# Nanobody mutations against a bacterial metallopeptidase family protein

Target, a metallopeptidase family protein from Bacteria: MAEGRGERIVATLDLETFTRLAGAIADELPPRLLRDLNGGISVLPGKKRDGKYYLMGEYIEDPVLGKVIFIHYGSFREILGNAPVEEWEEELRETIVHELRHHVESLAGVDDLSVEEEEELAAEEEENGASSG

Starting nanobody (VHH), numbered sequentially along the chain: QVQLQESGGGLVQPGGSLRLSCAASGRGLRLYDMSWFRQAPGKEREFVATASGGSGSTFYADSVQGRFTVSRDNAKNTVYLQMNSLKPEDTAVYYCAIERATKRPGNRIYWGQGTQVTVSS

Predicted starting complex, target first:
């Protein structure tokens, strides 16, 4: 029974809440995927672009910082604005898993990617938008 | 999976106007640049206009600047192309296209099926 609906106006997700959400998402992931990510996941406040694209996250291997995933809150804010928090979480989860694939593939360049690691990544990637209703 | 449905094409006399619509199915279409391209018989597909994701900036090919206006309605996941002062050389199949505004491996352009615009006296 569909009706016209009054949309609640929600504030843009703030940086503190966004950062807490990123941590919660990381805590839900299989620990094997995070092995040797010694720089962790770091949320940066600004936006970043790569050519015409917004860069939502990056995987970096740095001699000083180690192996780190940066998440660009400003890019999320620019793209998502006042979207419902569910859209923020979905995009943030997808971004973290995407950058984690870079990390895991880099580790495979030292050792072969295990069947278990590939299956775990694929399962996390399939969560994006896939729903049998 | 994203599906695109164009509408609004037709036959119009020179100097006339048409408004094309393209409805997209999918969540998070704020994440996409939404564009129009066109292809005349025997020619390659060419860029017409874009409404960017995020900023909402618009961009136009030189040949349509000042005559065409692209806009988007994120609530309806729809992009529009208002075409004014139409000329015979605007005759083409017009395609809606979307591409993710965020960088991802395997980014691809999703295309609609096209709608025919014919400008003839």
């Amino acid at each position: 029974m569909a009706e016209g609906r009054g949309e609640r106006i929600v504030a843009t997700l703030d940086l503190e809440t966004f950062t807490r959400l990123a941590g919660a998402i990381a805590d839900e992931l299989p620990p094997r995927l995070l092995r040797d990510l010694n720089g962790g996941i770091s949320v940066l406040p600004g936006k970043k672009r790569d050519g015409k694209y917004y860069l939502m996250g990056e995987y970096i291997e740095d001699p000083v910082l180690g192996k780190v995933i940066f998440i660009h809150y400003g890019s999320f804010r620019e793209i998502l604005g006042n979207a419902p928090v569910e859209e923020w979480e979905e995009e943030l989860r997808e971004t973290i898993v995407h950058e984690l694939r870079h990390h895991v593939e880099s580790l495979a360049g030292v050792d072969d990617l295990s069947v278990e690691e590939e299956e775990e990544l694929a399962a996390e990637e399939e969560e994006n938008g896939a729903s049998s209703g | 999976q994203v599906q695109l449905q164009e509408s609004g094409g037709g036959l119009v006399q020179p100097g006339g106007s048409l408004r094309l619509s393209c409805a997209a199915s999918g969540r998070g279409l704020r994440l996409y640049d939404m564009s129009w391209f066109r292809q005349a018989p025997g020619k390659e597909r060419e860029f017409v206009a874009t409404a960017s994701g995020g900023s909402g900036s618009t961009f136009y090919a030189d040949s349509v600047q000042g005559r065409f206006t692209v806009s988007r309605d994120n609530a309806k996941n729809t992009v529009y192309l208002q075409m004014n002062s139409l000329k015979p050389e605007d005759t083409a199949v017009y395609y809606c296209a979307i591409e993710r505004a965020t960088k991802r491996p395997g980014n691809r352009i999703y295309w609609g099926q096209g709608t025919q615009v014919t400008v003839s006296s």

All structures and binding changes described here are computed predictions, and none has been measured.

## Trial 1: Position 33

Changing the binder's D to N at position 33, in CDR1, is expected to enhance affinity. D33 has no stable partner, whereas N33 hydrogen-bonds to the backbone of target K52, plausibly because an amide can donate a hydrogen bond where a carboxylate cannot. The binder also repositions, bringing its L31 against target L80 and its F59 against target K52. This variant becomes the parent.

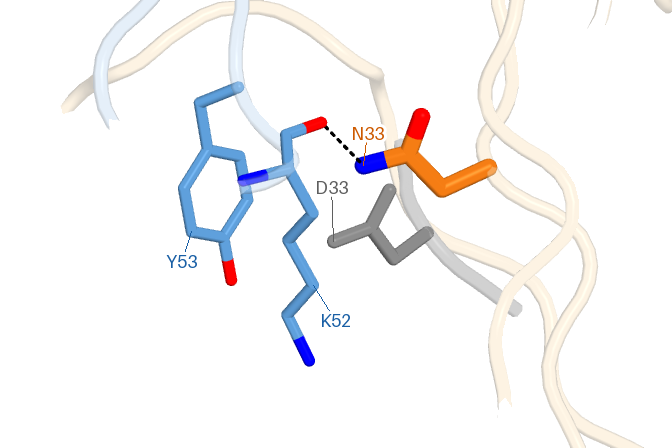
D to N at position 33 near target K52 and Y53, with the old side chain gray, the new one orange and target residues blue. The close-ups each come from a single predicted structure, whose polar contacts are dashed; some don't hold up in repeat predictions, and the text doesn't count them.

## Trial 2: Positions 30, 31 and 33

Three CDR1 mutations, R to D at position 30, L to M at 31 and N to W at 33, are predicted to diminish binding sharply. No reliable binding mode emerges. They alter the leucine resting on target I79 and L80, remove the amide bonded to target K52, and reverse a charge near an acidic surface. Any of these could be responsible.

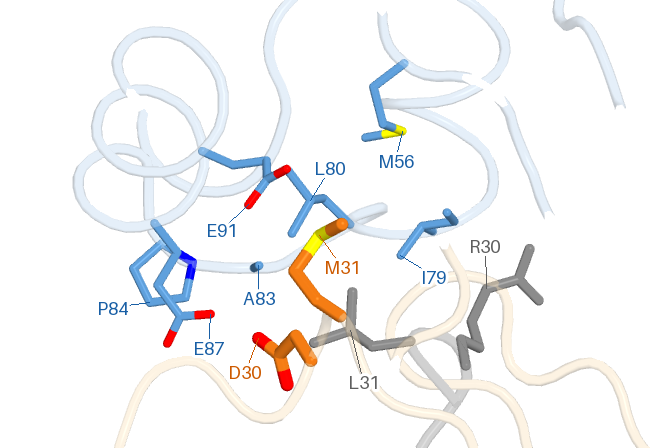
L to M at 31 and R to D at 30, with target residues including I79, L80, E87 and E91.

## Trial 3: Position 31

L to F at position 31 comes out behind in the prediction. The parent's leucine lies against target I79 and L80, while the variant cannot be placed with confidence. Both side chains are hydrophobic, and the contacts do not explain the loss.

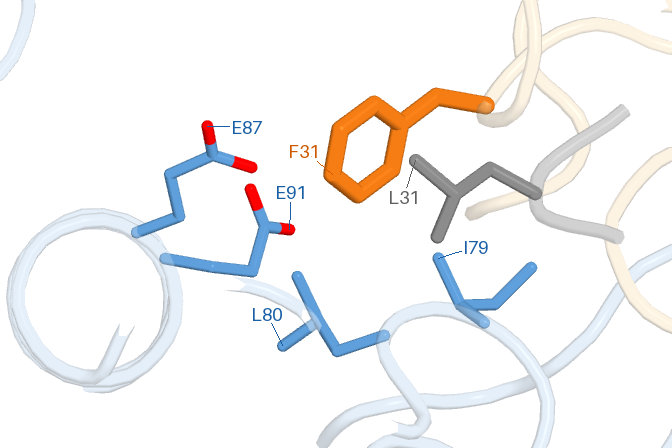
L to F at 31 beside target I79, L80, E87 and E91.

## Trial 4: Positions 31, 54 and 56

Combining L to N at position 31 with G to S at 54 and G to N at 56, both in CDR2, is expected to reduce affinity. The variant's placement is uncertain. A polar amide probably suits target I79 and L80 poorly, though replacing the flexible glycines, which make little or no contact, may also strain the loop.

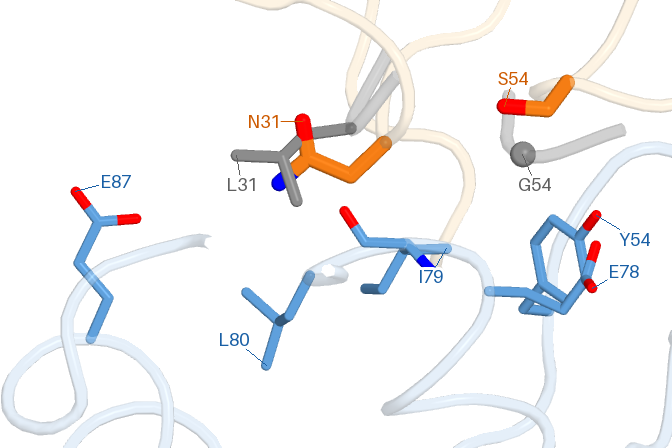
L to N at 31 and G to S at 54, overlaid on the parent's pose near target Y54, E78, I79 and L80.

## Trial 5: Position 50

The prediction puts T to Y at position 50, in CDR2, behind the parent. The threonine sits against target K52, but the tyrosine finds no lasting contact. The binder shifts: its L31 leaves target I79 and L80, and its F59 leaves target K52. New salt bridges from binder R27 to target E91 and E94 apparently fail to compensate, suggesting that the large ring disrupts a better fit.

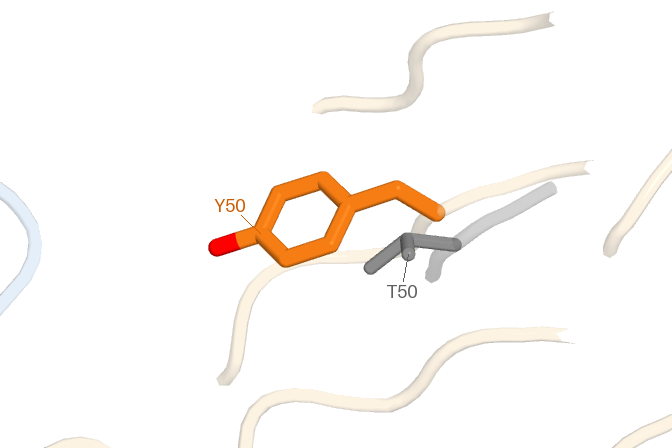
T to Y at 50, with the parent overlaid on the new pose and no target residue close enough to draw.

## Trial 6: Positions 56, 101 and 105

G to P at position 56, with A to Y at 101 and P to V at 105 in CDR3, is predicted to diminish binding. In the parent, binder A101 pairs backbone to backbone with target Y54, and binder P105 touches target H98. Such pairing needs close approach, which a tyrosine might hinder, but without a dependable model the cause stays open.

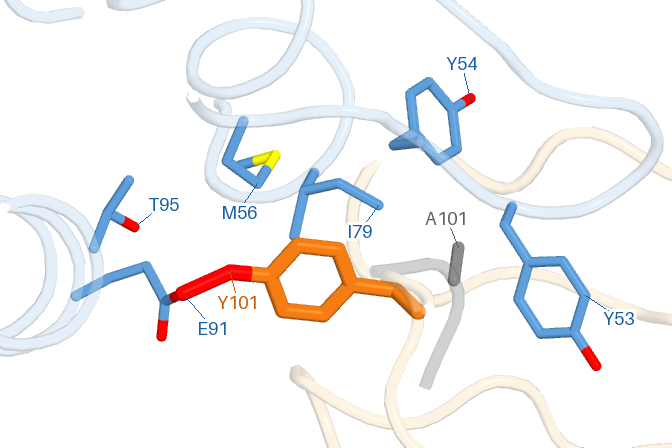
A to Y at 101 among target Y53, Y54, M56, I79, E91 and T95.

## Trial 7: Positions 54, 59 and 104

A large loss of affinity is expected from G to K at position 54, F to L at 59 and R to Q at 104. No convincing complex forms in the prediction. Glutamine cannot reproduce the salt bridges from binder R104 to target E91 and E94, and leucine offers less surface than binder F59 to target G51 and K52. Their separate costs are unknown.

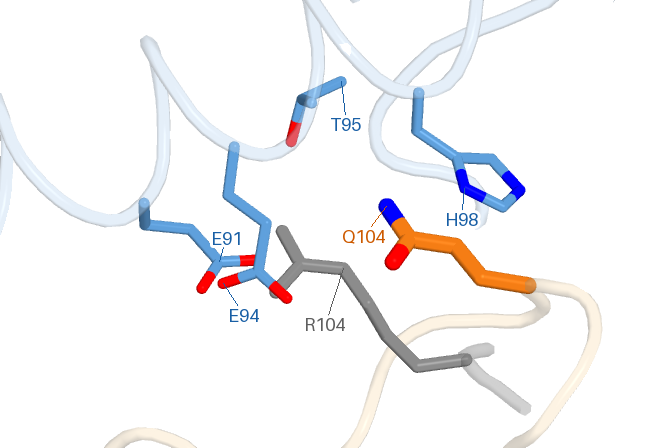
R to Q at 104 near target E91, E94, T95 and H98.

## Trial 8: Positions 30, 55 and 59

With R to P at position 30, S to R at 55 and F to L at 59, the design comes out far behind in the prediction. Its orientation is unresolved. The parent's hydrogen bond from S55 to target E78 loses its serine, and the ring at 59 is again removed. The new arginine might also be repelled by target K47 and R49.

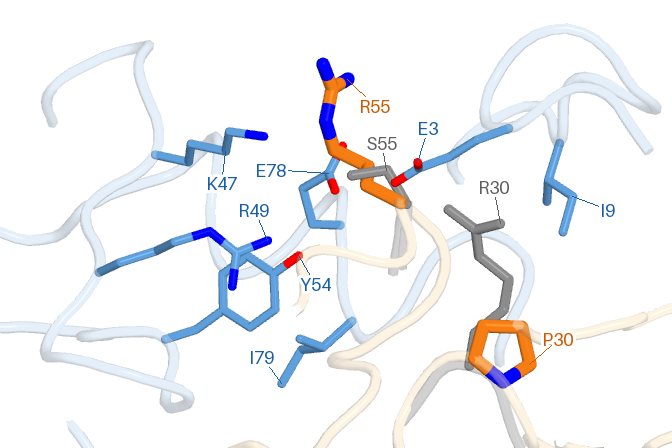
S to R at 55 and R to P at 30, overlaid on the parent's pose with target residues including K47, R49, E78 and I79.

## Trial 9: Positions 28, 103 and 105

G to N at position 28, K to P at 103 and P to G at 105 are together predicted to boost binding. Binder N28 only grazes target E87. Binder P103 still rests on target Y53, but gives up the lysine's salt bridge to target D50 and backbone bond to target Y54. Binder G105 loses the contact with target H98.

As the binder shifts, its S55 gains a backbone-to-backbone bond with target E78, and its L31 leaves target L80. The contacts alone do not explain the gain, although proline may stiffen CDR3 in a useful shape. This variant is the new parent.

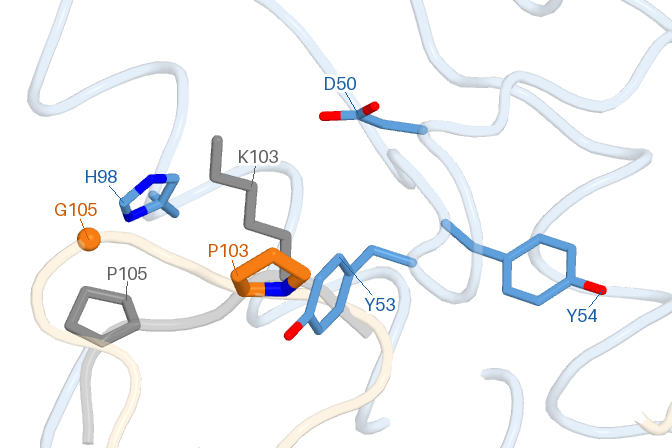
K to P at 103 and P to G at 105, with target D50, Y53, Y54 and H98.

## Trial 10: Position 55

S to D at position 55 leaves predicted affinity about unchanged. The aspartate trades the serine's hydrogen bonds with target E78 for salt bridges to target K47 and R49 and hydrogen bonding to target Y54. However, it sits near E78's like charge, and binder R30 moves from target A83 and E87 toward E78 and I79. Gains and losses seem to cancel, and the parent is retained.

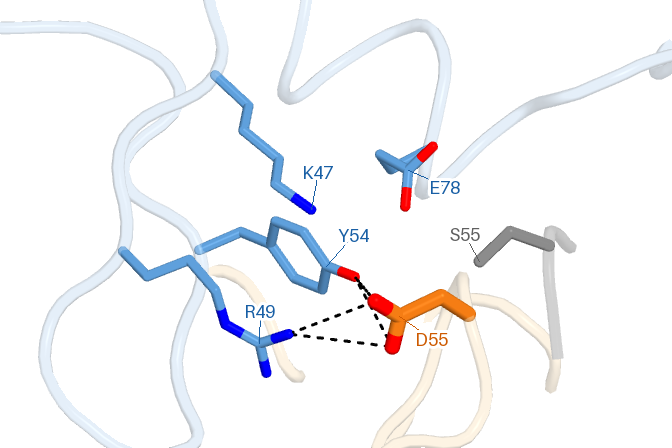
S to D at 55 among target K47, R49, Y54 and E78.

## Trial 11: Position 33

Reverting N to D at position 33 is expected to reduce affinity. The bond to the backbone of target K52 gives way to a glancing contact. Binder F59 also loses target K52, and binder S55 loses a hydrogen bond to target E78. Together with trial 1, this suggests that the neutral amide helps seat its neighbors.

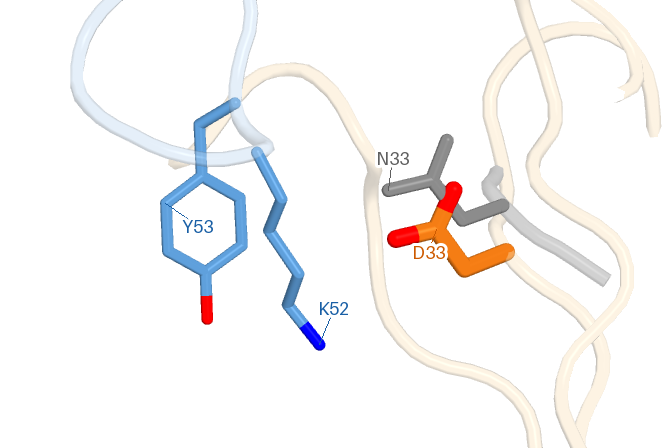
N to D at 33 beside target K52 and Y53.

## Trial 12: Position 53

G to R at position 53, in CDR2, is predicted to diminish binding greatly. The glycine just brushes target E78 and I79, and the arginine variant yields no trustworthy arrangement. A long, charged side chain probably fits badly this close to hydrophobic I79.

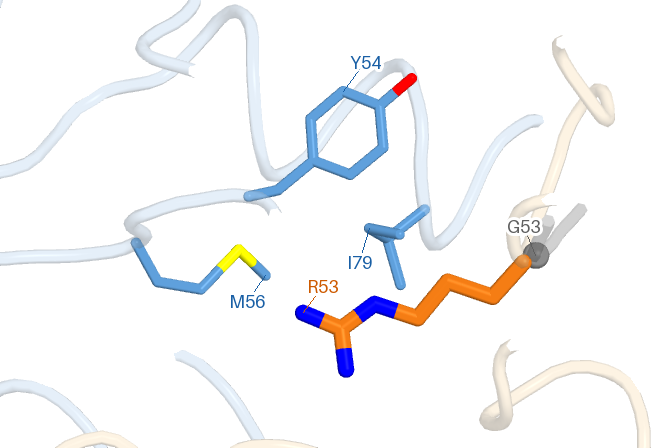
G to R at 53, overlaid on the parent's pose near target Y54, M56 and I79.

## Trial 13: Positions 33, 53 and 55

N to D at position 33, G to K at 53 and S to K at 55 fall far behind in the prediction. No clear binding mode remains. The reversion is already unfavorable alone, the lysine at 53 resembles the preceding arginine, and the lysine at 55 could face target K47 and R49. All three may contribute.

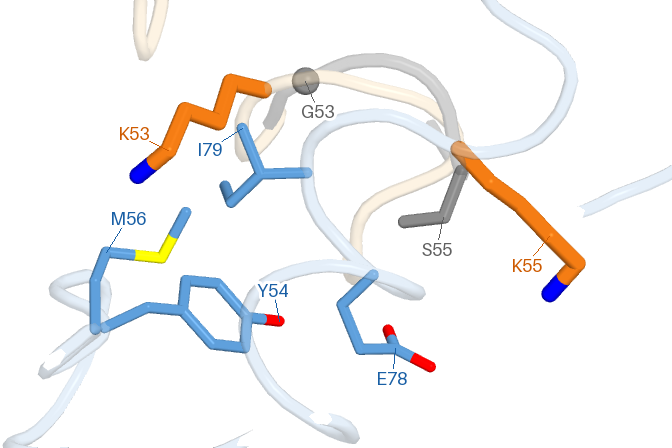
S to K at 55 and G to K at 53, overlaid on the parent's pose near target Y54, M56, E78 and I79.

## Trial 14: Positions 31, 53 and 55

L to F at position 31, G to P at 53 and S to D at 55 come out ahead in the prediction. Where the parent's L31 touches target E91, F31 also covers target I79 and L80. Binder P53 settles against target I79, and binder D55 again engages target K47, R49 and Y54, despite nearby E78. Binder R30 gains bonds to the backbone of target I79 and L80, and binder S52 bonds to target R49.

Alone, F31 is unfavorable in an earlier parent and D55 is neutral, so the benefit may come from P53 or from the combination. All three are carried forward.

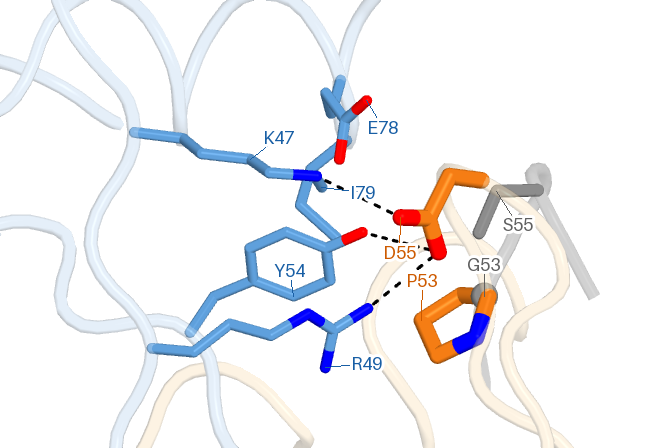
S to D at 55 and G to P at 53, with the parent overlaid on the new pose near target K47, R49, Y54, E78 and I79.

## Trial 15: Positions 30, 101 and 103

Affinity is expected to drop steeply with R to V at position 30, A to I at 101 and P to V at 103. The complex cannot be modelled reliably. Valine cannot replace binder R30's hydrogen bonding or its salt bridge to target E87. The branched CDR3 residues might also disturb the fit against target Y53 and Y54.

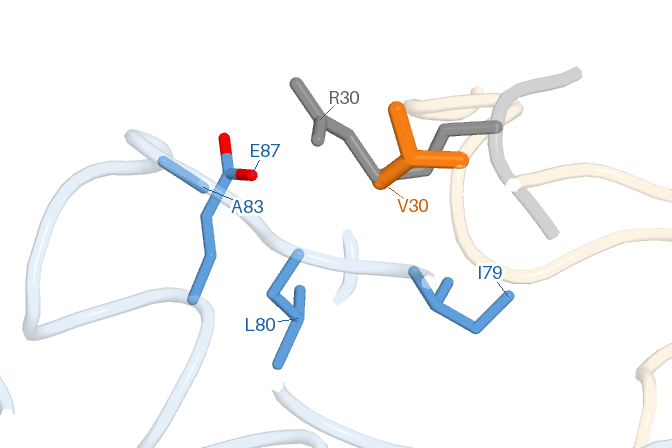
R to V at 30 near target I79, L80, A83 and E87.

## Trial 16: Position 104

R to G at position 104 is predicted to diminish binding. The arginine forms salt bridges with target E91 and E94 and lies against target H98, whereas glycine holds no contact. Binder R30 also loses its bond to the backbone of target I79. This isolated mutation suggests that the long, positive side chain anchors CDR3.

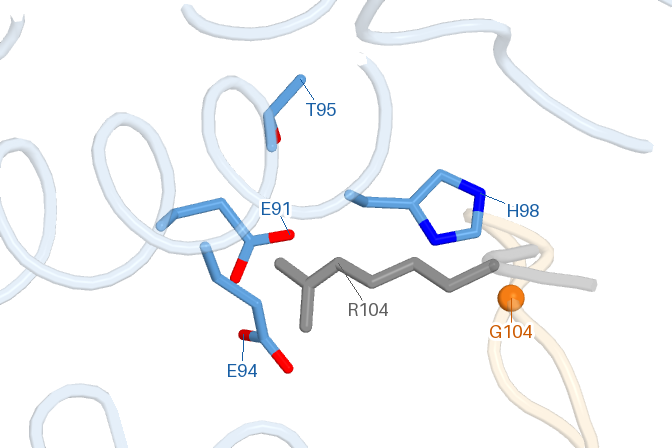
R to G at 104 near target E91, E94, T95 and H98.

## What the target wants from a binder

The best design combines the mutations of trials 1, 9 and 14. It comes out far ahead of the start in the prediction, with moderate confidence in its interface.

Final sequence: QVQLQESGGGLVQPGGSLRLSCAASGRNLRFYNMSWFRQAPGKEREFVATASPGDGSTFYADSVQGRFTVSRDNAKNTVYLQMNSLKPEDTAVYYCAIERATPRGGNRIYWGQGTQVTVSS

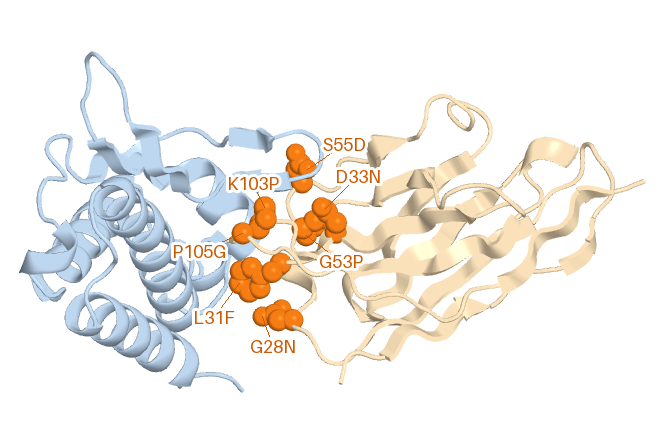
The final complex, with the target pale blue, the binder pale orange and side chains that differ from the start as orange spheres.

The predictions favor positive charge toward the target's helical glutamates: binder R30 for E87, R100 for E91, and R104 for E91 and E94. Target I79 and L80 take hydrophobic cover from binder F31, with P53 also on I79. Binder D55 complements target K47 and R49, though it brings no gain alone.

Along target residues 51 to 54, the predictions favor a neutral amide at binder position 33, a compact threonine at 50 and an aromatic ring at 59. Binder A101 supplies backbone pairing with target Y54, while binder P103 rests on target Y53. Single mutations directly support the choices at 33, 50 and 104, while the rest depend on modelled contacts and combined changes.

The predictions disfavor aspartate at binder position 33, tyrosine at 50, a long basic residue at 53 and loss of the arginine at 104. Positive charge at 55 and replacement of F59 are also suspect, though tested only alongside other mutations.